Nanobody mutations against an Olsenella barstar domain

The target is a barstar (barnase inhibitor) domain-containing protein from an unclassified Olsenella.

Target sequence: MKKVELRESALGGPEELHALLARELGFPTYYGGNLSALADCLEELAAPTRITLEQDGSRRGDGSWFDRARAVIERSGIQNPTLEVVIHA

Starting nanobody, numbered sequentially along the chain: QVQLVESGGGSAQPGGSLRLSCAVSGSLSNLRRIGWFRQAPGKQRELVARIRVRRDKENYADSVKGRFTISRDNGWNTVYLQSNSLKPEDSAVYYCNVRLYDLENDYLNDYWGQGTQVTVSS

This is the structural model for those sequences.
């Protein structure tokens, strides 16, 4: 079981989120770092994976990028039974 | 705006076949995926089959693999699901789904049809 934690307060922006996920989950080197690419990679995960999102509202600037990423990750978990998504708000 | 209309549902005997169609209208800018999902009473909506447009790659749920085939016309105006060797467990409302990428906002917009009922007698 691979486990990854995404904490809203610890991520400075979407670039850090994409880099963390690509590194931890072994996305291809051509990974484009956008939510379309993220959804594709998450839906293709074959090994049991848990992504935990910690959304506590403690962030700098506009948080809408984290909300969008969370929604895409959540939707990907519905479409890939190998991926478990846990949301802590 | 994208609109999806499913058709081709109905009743079938076990072992029978149905061909579902999804008429797609509207702007398909940055089309990423077209798929079929289904929902039986009291169950969550589940993937049946999808085509990833950029890779032209099909994926099927294990429960339908070898029995169902997803296809489309060249313009992506119609998407089909050929459903063979039907079982009572295949009874559900079948939904067509289109996924577009909103480049400006870096987000995925999913569009759904109203659904078409498939009923396989036991």
């Amino acid at each position: 079981m691979k486990k990854v934690e995404l904490r809203e307060s610890a991520l400075g922006g979407p670039e850090e989120l994409h880099a963390l996920l690509a590194r931890e989950l072994g996305f291809p080197t051509y990974y484009g770092g956008n939510l379309s690419a993220l959804a594709d990679c998450l839906e293709e995960l074959a090994a049991p994976t848990r992504i935990t999102l910690e959304q506590d509202g403690s962030r700098r600037g506009d948080g809408s990028w984290f909300d969008r990423a969370r929604a895409v990750i959540e939707r990907s978990g519905i479409q890939n039974p190998t991926l478990e998504v846990v949301i802590h708000a | 705006q994208v609109q999806l209309v499913e058709s081709g549902g109905g009743s079938a005997q076990p072992g029978g076949s149905l061909r579902l169609s999804c008429a797609v209208s509207g702007s398909l800018s940055n089309l990423r995926r077209i798929g079929w999902f289904r929902q039986a009473p009291g169950k969550q909506r589940e993937l049946v089959a999808r085509i990833r447009v950029r890779r032209d790659k099909e994926n099927y749920a294990d429960s339908v693999k070898g029995r169902f085939t997803i296809s489309r016309d060249n313009g992506w105006n119609t998407v089909y699901l050929q459903s063979n060797s039907l079982k009572p467990e295949d009874s559900a409302v079948y939904y067509c789904n289109v996924r577009l990428y909103d480049l400006e906002n870096d987000y995925l917009n999913d569009y759904w049809g109203q659904g078409t009922q498939v009923t396989v007698s036991s």

All structures and outcomes here are computed predictions about the binding interface, not measurements.

Step 1. The binder's Glu58, in CDR2, has no stable target contact, while Asp106, in CDR3, lies against target Asn34 and Leu35 and hydrogen-bonds to the Leu35 backbone. What do Glu58Thr and Asp106Gly do together?

Prediction: Predicted affinity is far lower, so the starting design stays. No reliable binding pose emerges. Glycine's lack of a side chain may be responsible, but the pair cannot separate the two effects.

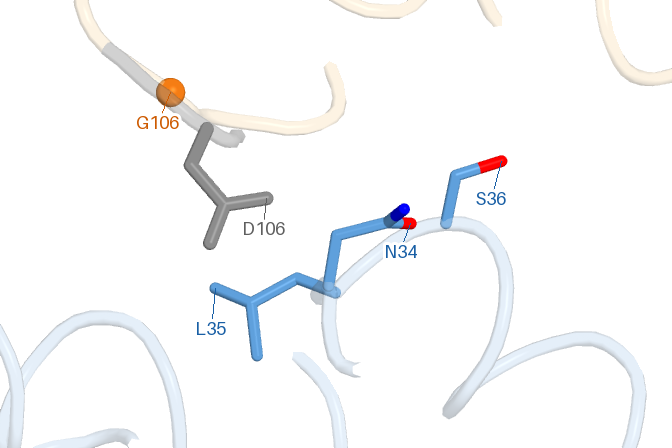
Asp106Gly overlaid on the earlier pose, with the old residue gray, the new one orange, and target Asn34, Leu35 and Ser36 blue. Dashes in these pictures mark polar contacts in a single prediction; only those that persist from model to model count as bonds in the text.

Step 2. In CDR3, Arg99 forms a salt bridge with target Glu43 but sits near the target's similarly charged Arg75. How does Arg99Gln fare?

Prediction: Predicted affinity is about unchanged, and the mutation is not kept. Gln99 only grazes target Arg75. Binder Arg32 gains contacts with target Ser36 and Asp40, while binder Arg33 and Arg52 lose some of theirs. Gains and losses may cancel.

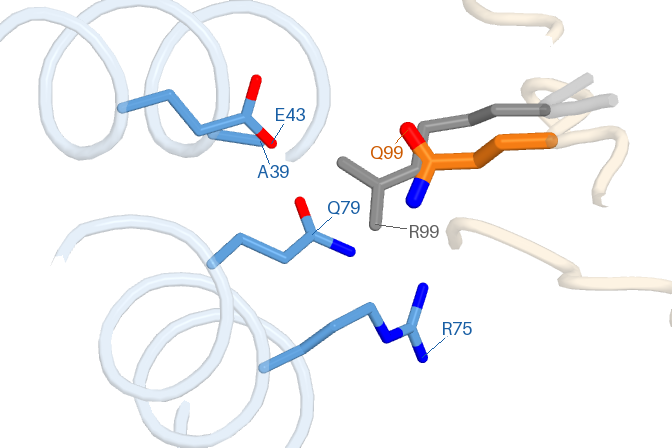
Arg99Gln with target Ala39, Glu43, Arg75 and Gln79.

Step 3. The CDR3 residue Asp110 makes a salt bridge with target Arg75. What follows from Asp110Trp?

Prediction: The mutation is expected to hurt and is dropped. The pose becomes uncertain, plausibly because a bulky, neutral ring cannot replace the charge pairing.

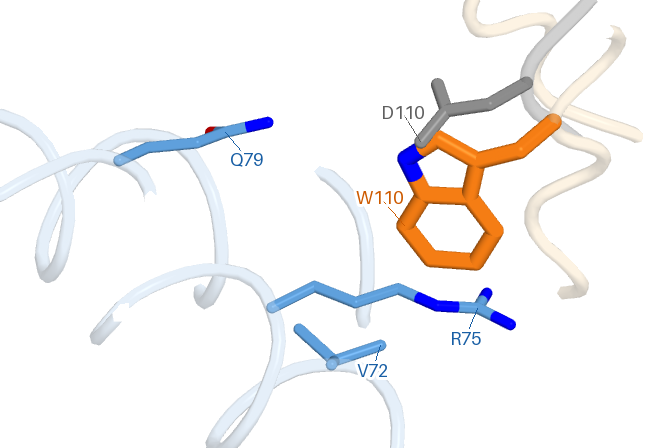
Asp110Trp with target Val72, Arg75 and Gln79.

Step 4. What if binder Arg99, paired with target Glu43 and close to Arg75, becomes hydrophobic through Arg99Ile?

Prediction: This is a poorer predicted binder and is set aside. Ile99 hardly reaches target Arg75. Contacts shift much as with glutamine, but framework Phe37 also loses its packing against target Gln79. Isoleucine may suit these charged surroundings less well than a polar amide.

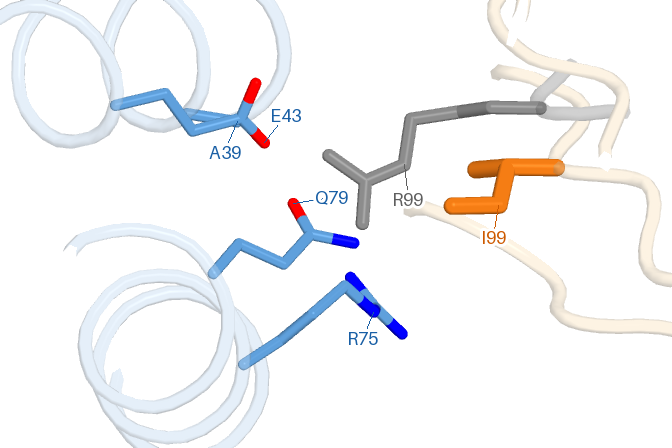
Arg99Ile with target Ala39, Glu43, Arg75 and Gln79.

Step 5. Arg55 in CDR2 brushes target Tyr30 and Glu44, and Tyr101 in CDR3 rests on target Asn34 and Ser36. What comes of Arg55Lys with Tyr101Phe?

Prediction: The variant is predicted to bind far more weakly and is dropped. It has no dependable pose, so contacts cannot explain why two conservative changes cost so much.

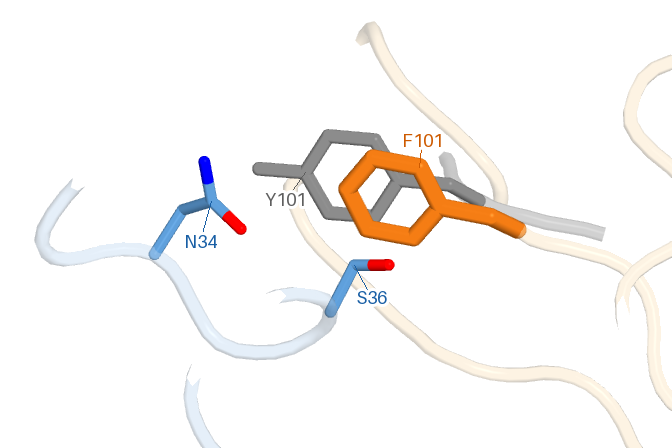
Tyr101Phe with target Asn34 and Ser36.

Step 6. Binder Asp106 hydrogen-bonds to the backbone of target Leu35. What does the longer acid of Asp106Glu do?

Prediction: It is expected to hurt greatly and is not kept. No clear pose is found. Since the charge is preserved, reach and geometry probably matter here.

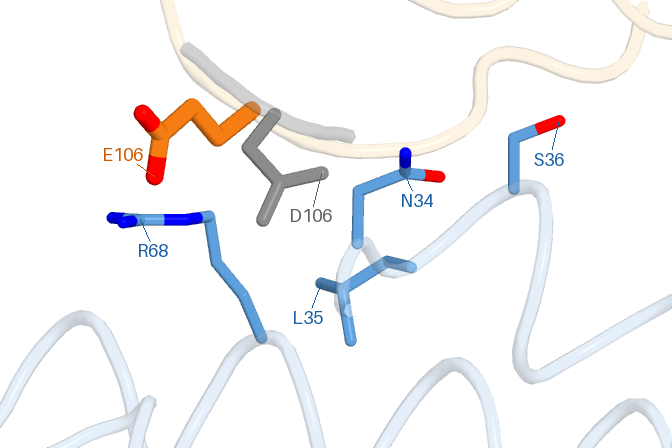
Asp106Glu overlaid on the earlier pose, with target Asn34, Leu35, Ser36 and Arg68.

Step 7. The same aspartate also nestles against target Asn34 and Leu35. How does Asp106Val compare?

Prediction: Predicted affinity is much lower, and aspartate stays. The binder's placement is uncertain. Valine is similar in size, but its side chain cannot hydrogen-bond, which may be the problem.

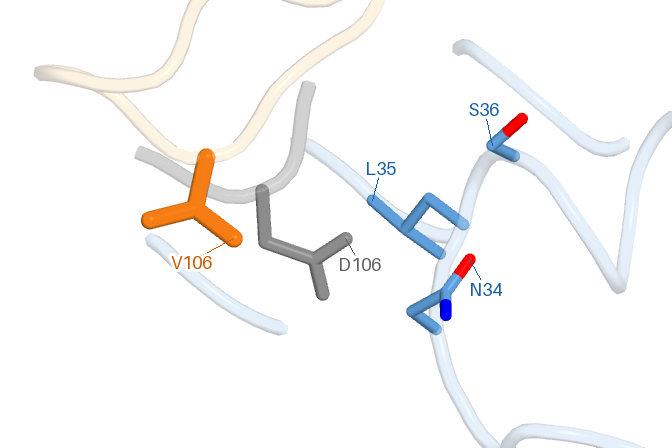
Asp106Val overlaid on the earlier pose, with target Asn34, Leu35 and Ser36.

Step 8. In CDR3, Asn105 hydrogen-bonds through its backbone to target Arg68, while its neighbor Asp106 meets target Asn34 and Leu35. What about Asn105Gln plus Asp106Tyr?

Prediction: This is a far poorer predicted binder, without a reliable pose, and is discarded. Losing the aspartate could be enough, though neither mutation is tested alone.

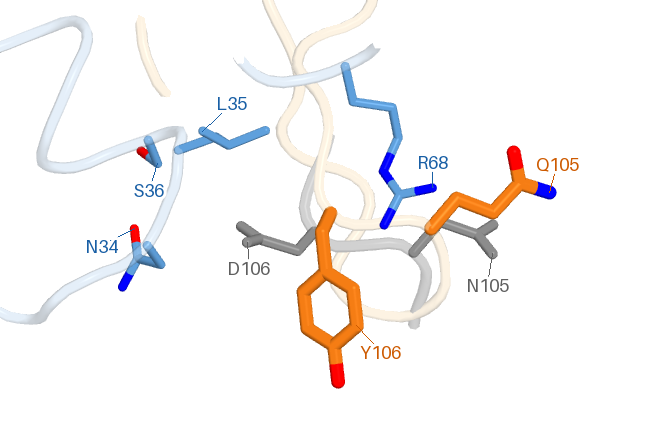
Asn105Gln and Asp106Tyr overlaid on the earlier pose, with target Asn34, Leu35, Ser36 and Arg68.

Step 9. Tyr107 in CDR3 lies across target Arg68, Ala71 and Val72 and hydrogen-bonds to Arg75. What does Tyr107Gln do?

Prediction: It is expected to help, and the variant becomes the best design so far. Gln107 retains only the packing against target Arg68, so the contacts do not explain the gain.

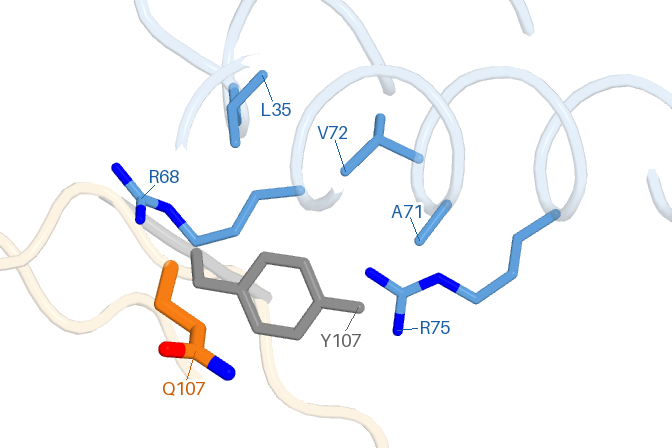
Tyr107Gln with target Leu35, Arg68, Ala71, Val72 and Arg75.

Step 10. Arg33 in CDR1 forms a salt bridge with target Glu43 and a hydrogen bond to Gln79. Leu108 in CDR3 touches target Ser36 and Val72, and its backbone hydrogen-bonds to Arg75. How do Arg33Gln and Leu108Met fare?

Prediction: The variant is predicted to bind more tightly, and both mutations join Tyr107Gln in the best design so far. Gln33 keeps the bond to target Gln79 without the salt bridge, and Met108 keeps the packing without the backbone bond. Binder Arg32 takes over salt bridges to target Asp40 and Glu43 from binder Arg52, and framework Phe37 gains contact with target Arg75. This rearrangement may contribute, but neither mutation can be credited alone.

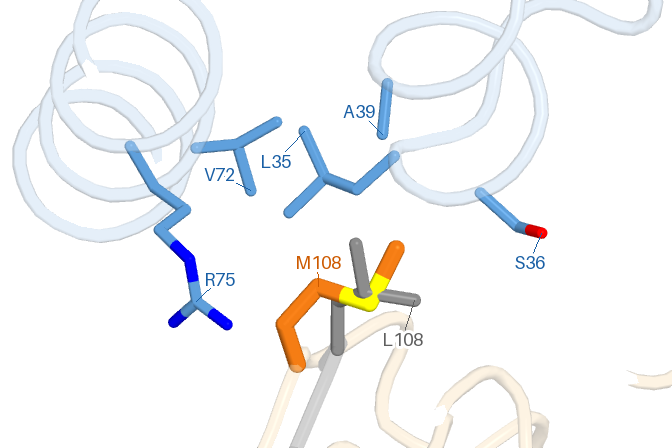
Leu108Met with target Leu35, Ser36, Ala39, Val72 and Arg75.

Step 11. Asn97 in CDR3 hydrogen-bonds to target Arg75. What happens when Asn97Gln lengthens it?

Prediction: Predicted affinity is far lower than for the best design so far, so asparagine stays. Gln97 makes no lasting target contact, binder Arg32 loses its bridge to target Glu43, and binder Phe37 no longer rests against target Arg75. The extra carbon probably misplaces the amide.

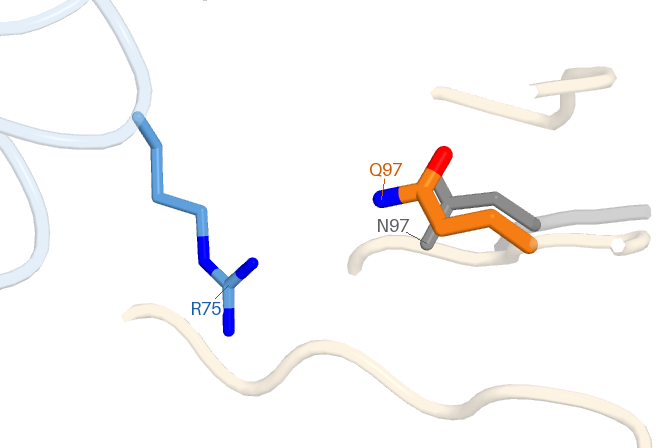
Asn97Gln with target Arg75.

Step 12. Arg50 in CDR2 and Asp110 in CDR3 form salt bridges with target Glu43 and Arg75, respectively. What do Arg50Tyr and Asp110Phe do?

Prediction: The pair is expected to hurt badly and is dropped. The pose is unresolved, perhaps because two charge pairs disappear at once.

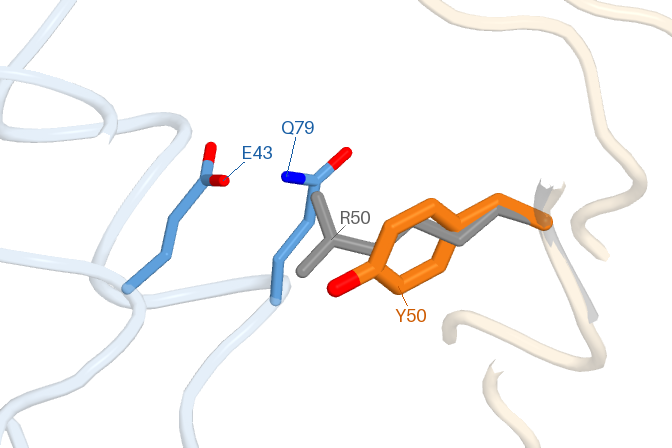
Arg50Tyr overlaid on the earlier pose, with target Glu43 and Gln79.

Step 13. Binder Met108 sits against target Ser36 and Val72. How does Met108Trp fare?

Prediction: The variant is predicted to bind much more weakly, so methionine stays. No convincing pose appears. A site that accepts leucine and methionine may lack room for a rigid double ring.

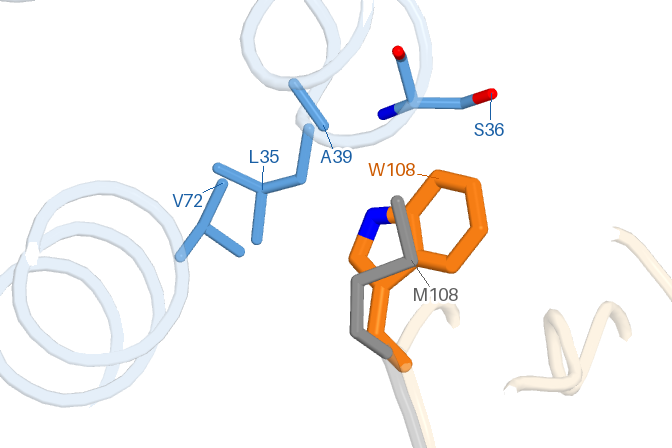
Met108Trp overlaid on the earlier pose, with target Leu35, Ser36, Ala39 and Val72.

Step 14. Binder Asp106 still contacts target Asn34 and Leu35. What does Asp106Gly do on its own?

Prediction: Predicted affinity is far lower, and the mutation is rejected. Glycine alone is enough to leave the pose uncertain, probably by removing the side chain's packing and hydrogen bond.

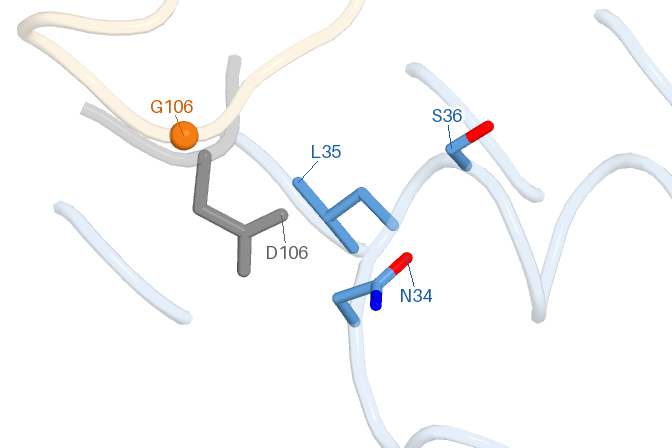
Asp106Gly overlaid on the earlier pose, with target Asn34, Leu35 and Ser36.

Step 15. Arg32 in CDR1 hydrogen-bonds to the target's Ser36 backbone and pairs with its Asp40 and Glu43. Binder Arg50 also pairs with that glutamate. What follows from Arg32Phe with Arg50His?

Prediction: This is a much poorer predicted binder and is not kept. It lacks a trustworthy pose, likely because two positive charges facing an acidic helix are lost, though their separate shares are unknown.

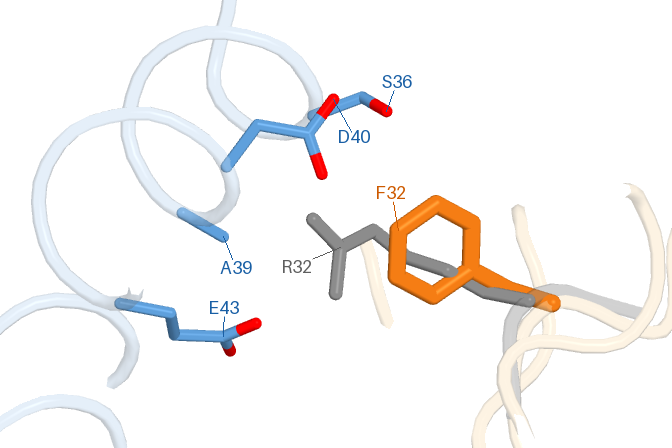
Arg32Phe overlaid on the earlier pose, with target Ser36, Ala39, Asp40 and Glu43.

Step 16. What if Asp106Leu replaces the binder aspartate that touches target Asn34 and bonds to the Leu35 backbone?

Prediction: It is expected to hurt severely and is dropped. The pose is again uncertain, suggesting that hydrophobic bulk cannot substitute for a short polar contact.

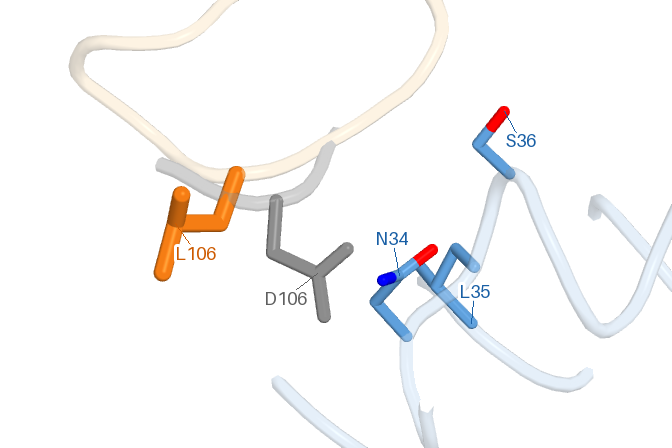
Asp106Leu overlaid on the earlier pose, with target Asn34, Leu35 and Ser36.

Step 17. In the best design so far, binder Arg99 lies against the positive target Arg75 and has no salt bridge to Glu43. What does Arg99Gln do here?

Prediction: Predicted affinity is higher, and the mutation is kept. Gln99 only skims target Arg75. Binder Phe37 and Asp110 gain packing against target Ile78 and Arg75, respectively, and binder Arg52 switches its salt bridge from target Glu44 to Asp40. Unlike in step 2, removing the repulsion sacrifices no salt bridge at position 99, which may explain the difference.

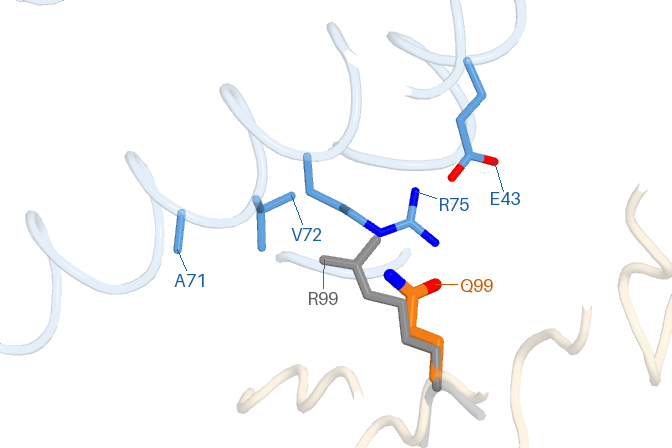
Arg99Gln with target Glu43, Ala71, Val72 and Arg75.

The best design overall carries Arg33Gln, Arg99Gln, Tyr107Gln and Leu108Met. It is a far better predicted binder than the start, with a confidently modelled interface.

Final sequence: QVQLVESGGGSAQPGGSLRLSCAVSGSLSNLRQIGWFRQAPGKQRELVARIRVRRDKENYADSVKGRFTISRDNGWNTVYLQSNSLKPEDSAVYYCNVQLYDLENDQMNDYWGQGTQVTVSS

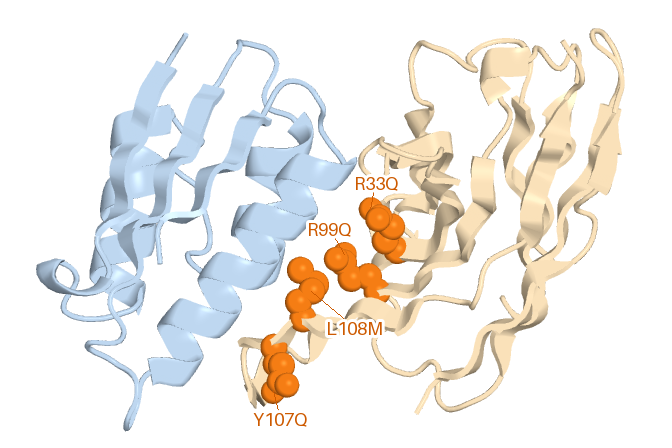
The final complex, with the target pale blue, the binder pale orange and the mutated side chains as orange spheres.

The predictions favor a binder that meets the target's acidic Asp40 and Glu43 with positive side chains, supplied here by binder Arg32, Arg50, Arg52 and Arg55. Around target Arg75, they favor an acid at binder position 110, a short amide at 97 and, once the other mutations are present, neutral glutamine at 99. Binder Gln33 and Phe37 engage target Gln79.

At target Asn34 and Leu35, the predictions favor aspartate at binder position 106 over every replacement tried. They also favor a flexible hydrophobic side chain at binder position 108, against target Ser36 and Val72, and glutamine over tyrosine at binder position 107. Binder Tyr101 also rests on target Ser36, though its role is not isolated. The modelled outcomes argue against lengthening the binder's short polar contacts at 97 and 106, placing tryptophan at 108, or trading salt bridges for aromatic rings.